User: The surface this nanobody covers is a mostly helical face of its target, where greasy side chains sit among charged ones. The target is a signal transduction histidine kinase dimerisation/phosphoacceptor domain-containing protein from Tautonia. Here are the two chains.
Target: MTGPNHVREMVHDLRNRLTAIASAAIAIRKSNFDPELSEEMVEIIRNTIDRATETLNGLSQEYPGEER
Starting nanobody: EVQLVESGGGLVQPGGSLRLSCAASGRTISVALLGWFRQAPGKGRELVASIFARGGKTYYPDSVEGRFTISRDNAKRMVYLQMNSLRAEDTAVYYCAALLKDSSGDYSIYWGQGTQVTVSS

A model of the two together, with the target as the first chain:
Amino acid sequence: MTGPNHVREMVHDLRNRLTAIASAAIAIRKSNFDPELSEEMVEIIRNTIDRATETLNGLSQEYPGEER
Amino acid sequence: EVQLVESGGGLVQPGGSLRLSCAASGRTISVALLGWFRQAPGKGRELVASIFARGGKTYYPDSVEGRFTISRDNAKRMVYLQMNSLRAEDTAVYYCAALLKDSSGDYSIYWGQGTQVTVSS
């Protein structure tokens, strides 16, 4: 079930989400903090962080580390 | 499924111009940002232009500002990159990218497959 291709796909997904977050943050700064555009970008950042967290939580379930 | 397809790359002499096009297809709920990246051999991807879907504000790094212009046509679902005063260091594979909400309701960044631009005498 799991293998190098699965991990590679999850890493790719996380990298894409980080790129989306960075792009939105740059957009806020370059809009000179326009309120409407900034609010839209902050919503995107929050949503994208939530999705990345879901991916990370899924990894923790598939690859449980030493907890005890 | 969202797809992006670039076109318009080619060979051009220094000082010349090219216009890249990017066609978007697939179901989307909303587009937030559109942009162009490039990747030269042995280097990472570099953002060279972006545009807000709302309001149309643009961003360019210093390396291309004044020479490159991003634009869009919402009716045709197209984004363009006009490249003027091209230099050898602009040689790269150019990628269209979009930050958008697809039919799944999540924001993601989507990439085209790239188009080669070669600036050589």
What should I know before asking about individual swaps?

Model: Structures and outcomes alike are computed, not measured: a model generates each interface, and scoring it predicts the effect on binding. Whether any design really binds is unknown. Residues are numbered sequentially along each chain. The target's face includes Ala20, Ala27, Leu37, Met41 and Ile44, with the acids Glu36, Glu40 and Glu43 and the bases Lys30 and Arg51 among them. The starting design is the first reference, and the model finds no reliable placement for it.

User: Take F52L in the second binding loop (CDR2) with I109V in the third (CDR3). Does the pair tend to improve or spoil predicted binding?

Model: With no reliable placement, neither Phe52 nor Ile109 has contacts to describe. The pair tends to spoil predicted binding, so the reference stays. Leu52 and Val109 have no dependable placement either, so the contacts can't explain the drop.

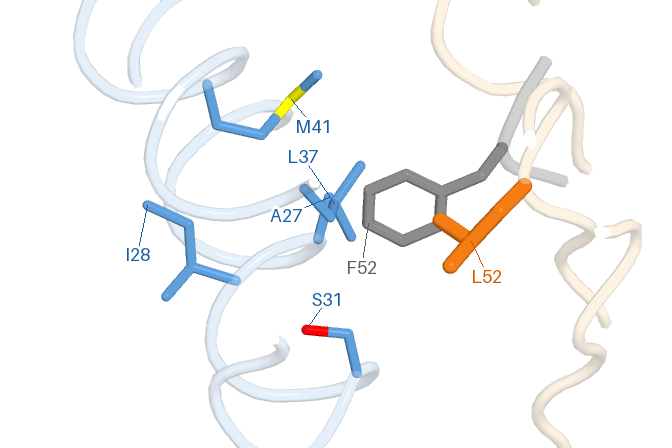
Close-up of F52L, with the old side chain in gray, the new one in orange and target residues Ala27, Ile28, Ser31, Leu37 and Met41 in blue. Dashes in these pictures mark polar contacts in a single prediction; the description keeps to bonds found in a majority of the models.

User: Now F52Y alone. Does it leave the target bound more firmly than the reference does, by prediction?

Model: Phe52 again starts without a trustworthy contact. Yes, more firmly by prediction, and F52Y joins the reference. Tyr52 now rests against the target's Leu37 and Met41 and hydrogen-bonds to Glu40. Tyrosine keeps the aromatic ring and adds a hydroxyl, which probably suits a greasy spot beside an acid.

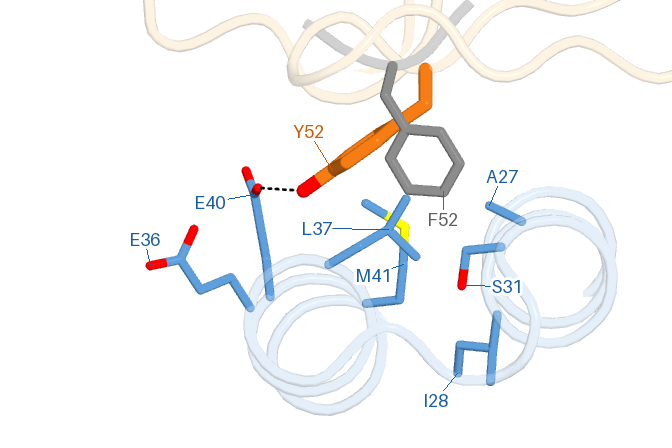
Close-up of F52Y, with target residues Ala27, Ile28, Ser31, Glu36, Leu37, Glu40 and Met41.

User: Next is Y52V with G55N, both in CDR2. Does this reduce predicted binding?

Model: Tyr52 has the contacts just described, while Gly55 has no steady one. No, the pair increases predicted binding, and both swaps are carried forward. Val52 sits against Ala27 and Leu37 without the bond to Glu40, and Asn55 only grazes Leu37. Those contacts don't explain the gain, and this round can't say which swap brings it.

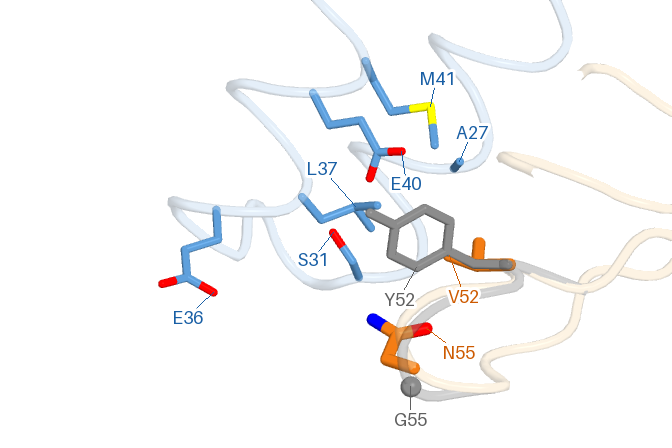
Close-up of Y52V and G55N, with target residues Ala27, Ser31, Glu36, Leu37, Glu40 and Met41.

User: What about R54Y with T58I, also in CDR2? Improve or spoil?

Model: In the reference, Arg54 forms salt bridges with the target's Glu36 and Glu40 and lies along Leu37, while Thr58 lightly meets Lys30. The pair tends to spoil predicted binding, by a large margin, and is dropped. The model no longer settles on a dependable interface. Losing a positive charge opposite two acids may contribute, but the two swaps can't be separated.

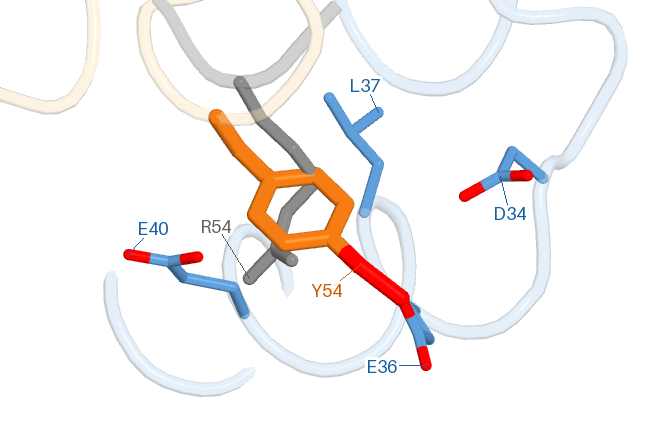
Close-up of R54Y, with target residues Asp34, Glu36, Leu37 and Glu40.

User: Consider L33M in the first loop (CDR1) with R54H. Is the target held more firmly than by the reference, as predicted?

Model: Leu33 nestles against Ser23, Ala27 and Met41, and Arg54 keeps its two salt bridges. No, far less firmly by prediction, so the reference is unchanged. Neither Met33 nor His54 has a reliable placement. Methionine is greasy like leucine, so polarity doesn't explain the loss at 33, and the blame can't be divided.

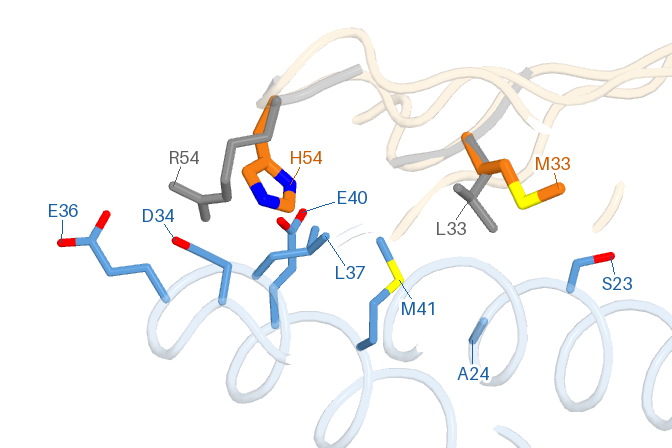
Close-up of L33M and R54H laid onto the earlier design's pose, with target residues Ser23, Ala24, Asp34, Glu36, Leu37, Glu40 and Met41.

User: Does V52Y, which puts tyrosine back beside Asn55, reduce predicted binding?

Model: Val52 touches Ala27 and Leu37. No, predicted binding holds at about the same level, and the reference keeps Val52. Tyr52 regains its hydrogen bond to Glu40 and touches Glu36, Leu37 and Met41, but Leu33 loses Ser23 and Phe37 loses Thr19. Those shifts may offset each other. As valine and tyrosine score alike here, the earlier gain with G55N may owe more to Asn55.

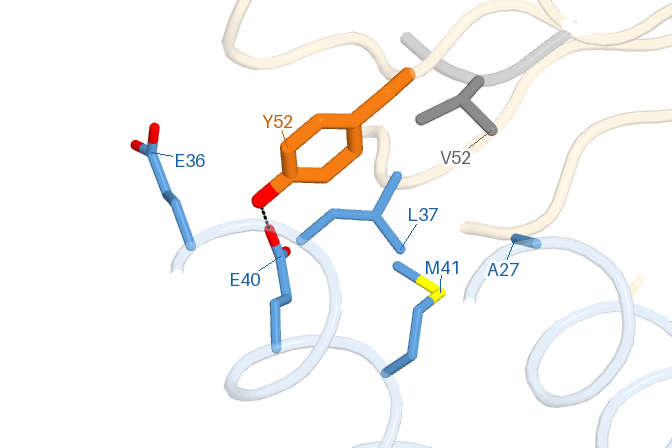
Close-up of V52Y, with target residues Ala27, Glu36, Leu37, Glu40 and Met41.

User: And L33N with N55D? Do they tend to improve or spoil predicted binding?

Model: Leu33 is against Ser23, Ala27 and Met41, and Asn55 just reaches Leu37. They tend to spoil it, again by a large margin, and neither is kept. No dependable interface remains. Asparagine is polar, so it probably suits the greasy Ala27 and Met41 poorly, though N55D may share the blame.

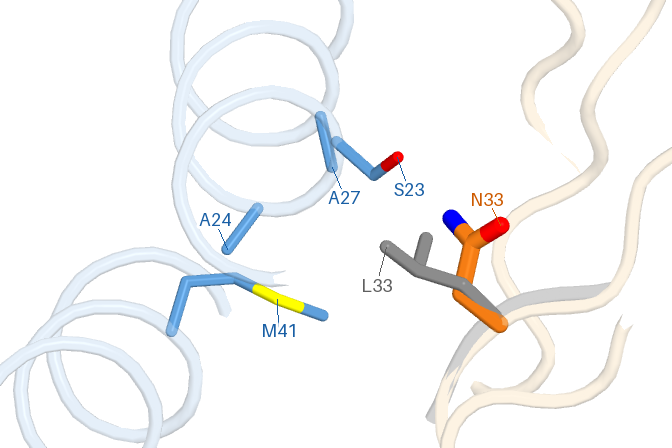
Close-up of L33N laid onto the earlier design's pose, with target residues Ser23, Ala24, Ala27 and Met41.

User: Y59D in CDR2 comes with S108D in CDR3. Does the model expect a firmer hold than the reference has?

Model: Tyr59 lies against Ile26 and Lys30, and Ser108 brushes Arg17. No, the expected hold is less firm, and the reference stands. Asp59 gains a salt bridge to Lys30 but loses Ile26. Asp108 ends up near the target's Asp13, where like charges probably repel, and the binder's Asp106 loses its hydrogen bond to Asn47. The two swaps aren't tested apart.

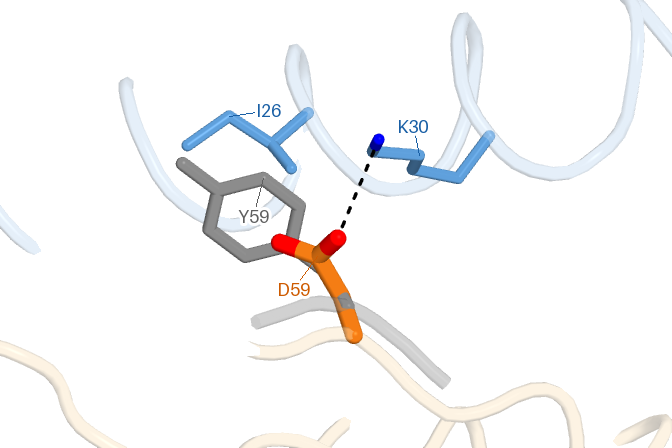
Close-up of Y59D, with target residues Ile26 and Lys30.

User: L99I in CDR3 is a small change. Does it reduce predicted binding?

Model: Leu99 sits against Ala20 and Ile44. Yes, it reduces predicted binding greatly, so Leu99 stays. The model loses its reliable placement. The two side chains are equally greasy and the same size, so simple chemistry doesn't explain so large a drop.

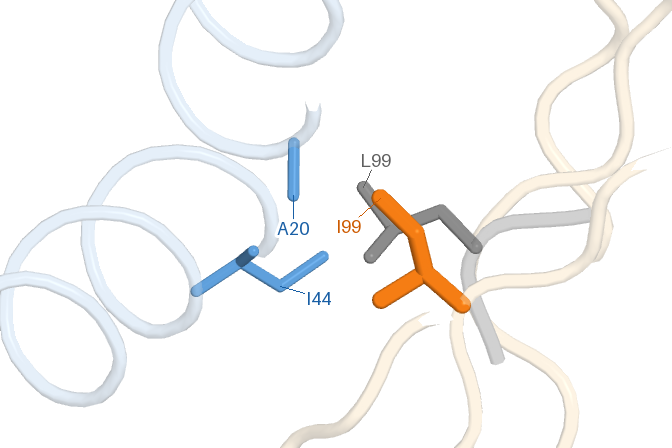
Close-up of L99I, with target residues Ala20 and Ile44.

User: How about D106T, also in CDR3? Improve or spoil?

Model: Asp106 forms a salt bridge with the target's Arg51 and a hydrogen bond to Asn47. The swap tends to spoil predicted binding, and Asp106 remains. Thr106 still hydrogen-bonds to Arg51 but no longer to Asn47. Threonine is smaller and uncharged, which may leave it a weaker partner here.

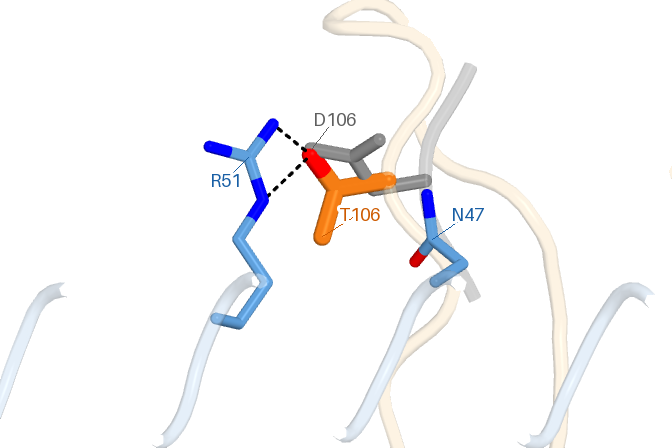
Close-up of D106T, with target residues Asn47 and Arg51.

User: K57H in CDR2 is paired with Y107W in CDR3. By prediction, is the target bound more firmly than by the reference?

Model: Lys57 lightly meets the target's Lys30, and Tyr107 leans on Ile44. Yes, more firmly by prediction, and both swaps enter the reference. His57 makes light contact with Lys30 and Ser31. Trp107 covers Ile44 and Asn47, and its backbone hydrogen-bonds to Asn47. Tryptophan's larger aromatic surface may help, but the credit can't be split.

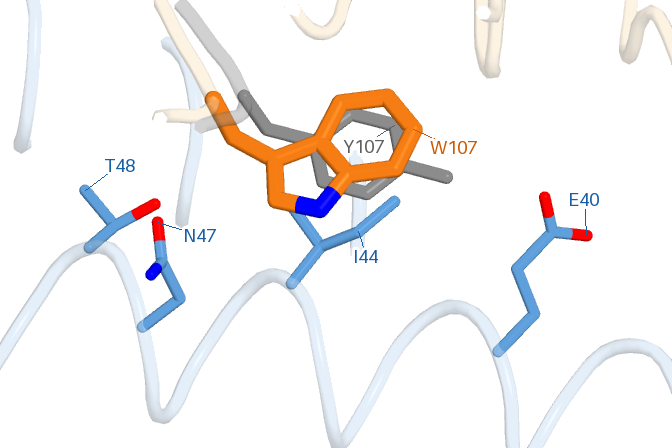
Close-up of Y107W, with target residues Glu40, Ile44, Asn47 and Thr48.

User: Does D106N with I109M, both in CDR3, reduce predicted binding?

Model: Asp106 now pairs with Arg51 alone, and Ile109 touches Asn16. No, predicted binding holds about level, and the reference is unchanged. Asn106 keeps contact with Arg51 without the salt bridge, while Met109 moves to Thr19 and Ala20. Methionine's greasy reach may make up for the lost charge, though the pair hides each swap's share.

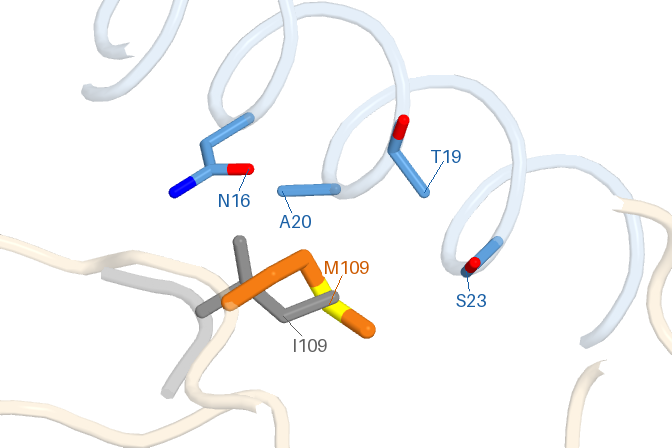
Close-up of I109M, with target residues Asn16, Thr19, Ala20 and Ser23.

User: Now three together: V52Y, R54G and L99I. Do they tend to improve or spoil predicted binding?

Model: Val52 touches Leu37, Arg54 bridges Glu36 and Glu40, and Leu99 meets Ile44. The trio tends to improve predicted binding, and all three are carried forward. Tyr52 hydrogen-bonds to Glu40 and touches Glu36, Leu37 and Met41. Gly54 merely skims Glu36, and Ile99 reaches Ala20 and Ile44. Elsewhere, Asn55 hydrogen-bonds to Asp34, which His57 also touches. Tyr52's bond may partly replace the lost arginine pairing. L99I fares badly alone, so its effect seems to depend on its surroundings.

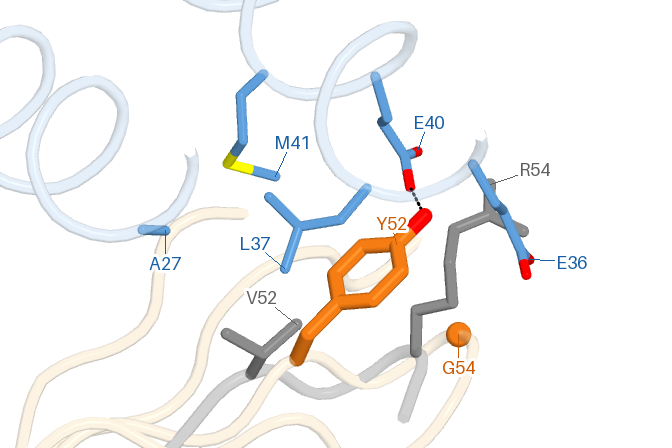
Close-up of V52Y and R54G, with target residues Ala27, Glu36, Leu37, Glu40 and Met41.

User: Against this new reference, take D106N with I109M again. Is the predicted hold firmer?

Model: Asp106 bonds to Asn47 and pairs with Arg51, and Ile109 touches Asn16 and Ala20. No, it is just about as firm, and the reference keeps both residues. Asn106 hydrogen-bonds to Asn47 and Arg51. Met109 meets Thr19 and Ala20, and its backbone hydrogen-bonds to Asn16. Asparagine is close to aspartate in size and still polar, which may be why the contacts survive.

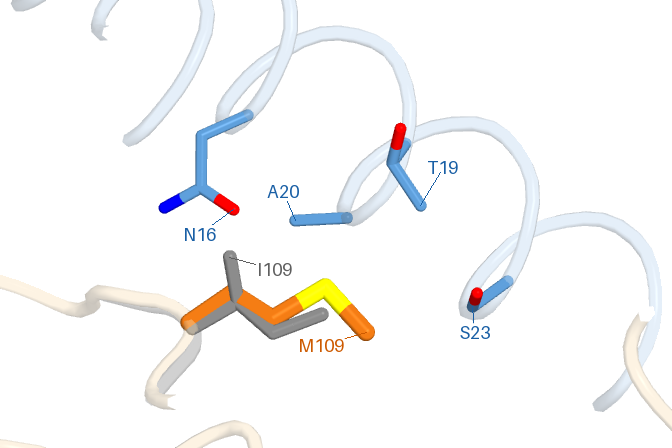
Close-up of I109M against the newer reference, with target residues Asn16, Thr19, Ala20 and Ser23.

User: Does Y52V with W107Q reduce predicted binding?

Model: Tyr52 holds Glu40 and touches Glu36, Leu37 and Met41. Trp107 covers Glu40, Ile44 and Asn47. Yes, the pair reduces predicted binding greatly and is dropped. No reliable interface is left. Valine at 52 scores level with tyrosine in an earlier background, so losing tryptophan's broad aromatic surface is a plausible cause, but not an isolated one.

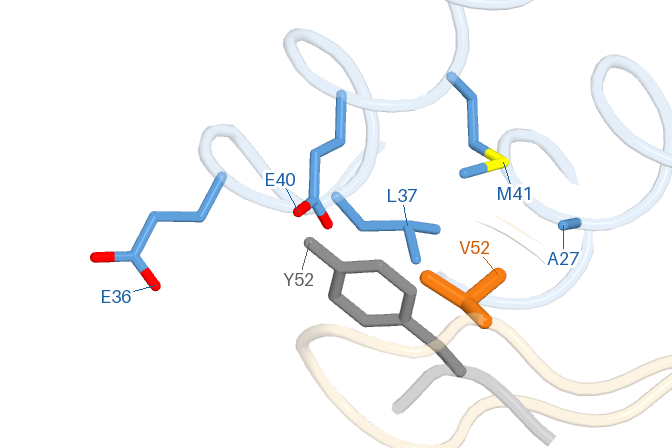
Close-up of Y52V, with target residues Ala27, Glu36, Leu37, Glu40 and Met41.

User: And Y52W with H57V, both in CDR2? Improve or spoil?

Model: Tyr52 has the contacts just given, and His57 touches Ser31, Asp34 and Leu37. The pair tends to spoil predicted binding, so the reference stays. Trp52 keeps the bond to Glu40 but loses Met41. Val57 touches only Ser31, and Asn55 loses its bond to Asp34. Valine is nonpolar and probably suits the spot beside Asp34 less well, though Y52W may matter too.

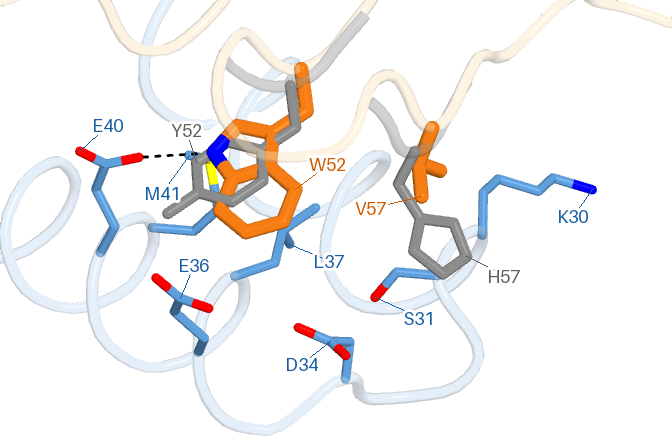
Close-up of Y52W and H57V, with target residues Lys30, Ser31, Asp34, Glu36, Leu37, Glu40 and Met41.

User: What of H57K alone? Is the target bound more firmly than by the reference, as modelled?

Model: His57 again starts against Ser31, Asp34 and Leu37. No, far less firmly by prediction, and His57 stays. Lys57 gains a salt bridge to Asp34, yet Asn55 loses its bond to that same residue, Ala32 leaves Glu40, and the binder's Lys101 loses its salt bridge to Glu43. One new charge pair apparently doesn't repay those losses.

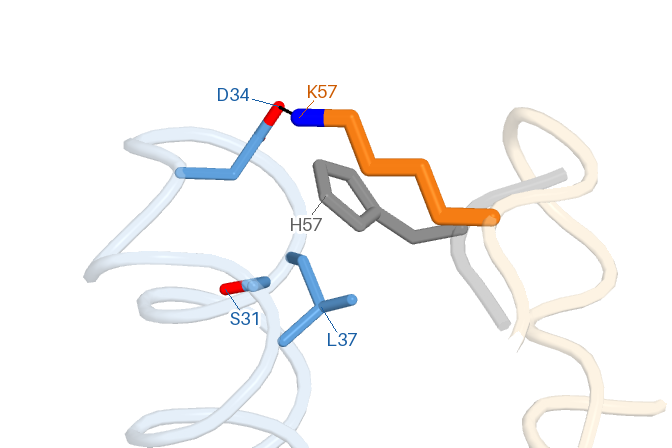
Close-up of H57K, with target residues Ser31, Asp34 and Leu37.

User: Which design stands best, and what does this target want from a binder?

Model: The best is the one formed by V52Y, R54G and L99I, which also carries G55N, K57H and Y107W. It is predicted to bind far better than the start, through an interface modelled with moderate confidence.
Final nanobody: EVQLVESGGGLVQPGGSLRLSCAASGRTISVALLGWFRQAPGKGRELVASIYAGNGHTYYPDSVEGRFTISRDNAKRMVYLQMNSLRAEDTAVYYCAAILKDSSGDWSIYWGQGTQVTVSS

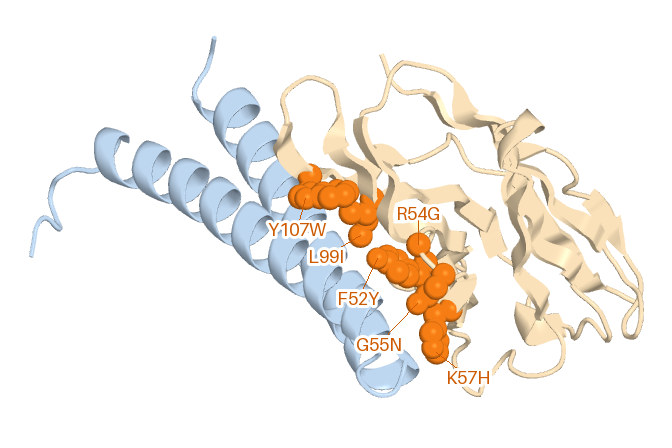
The whole final complex, with the target in pale blue, the binder in pale orange and the side chains that differ from the start as orange spheres.

Model: The predictions favor a greasy, partly aromatic core with polar partners at its edges. At 52, tyrosine suits Leu37, Met41 and Glu40; valine matches it in one background, while tryptophan appears only in a losing pair. At 107, tryptophan over Ile44 and Asn47 looks valuable, and glutamine looks risky. Leucine at 33 fits Ala27 and Met41; methionine and asparagine both fail there, though always alongside another swap.

Near Asp34, the predictions favor asparagine at 55 and histidine at 57. Lysine at 57 is the clearest thing to avoid, since it fails alone despite its salt bridge. At 106, aspartate serves Asn47 and Arg51; asparagine holds level when paired with methionine at 109, while threonine does worse alone. Either isoleucine or methionine seems workable at 109. Tyrosine at 59 covers Ile26 and Lys30, and aspartate there belongs to a losing pair.

Two positions call for caution. Arginine at 54 looks useful in one background, yet glycine is accepted in the best design. Isoleucine at 99 fails in one setting and belongs to the winning trio in another. Lys101, facing Glu43, and Trp111, facing Asn16 and Thr19, also support the final interface, but no swap tests them. A residue's worth here depends on its neighbors, so a swap is best judged again whenever they change.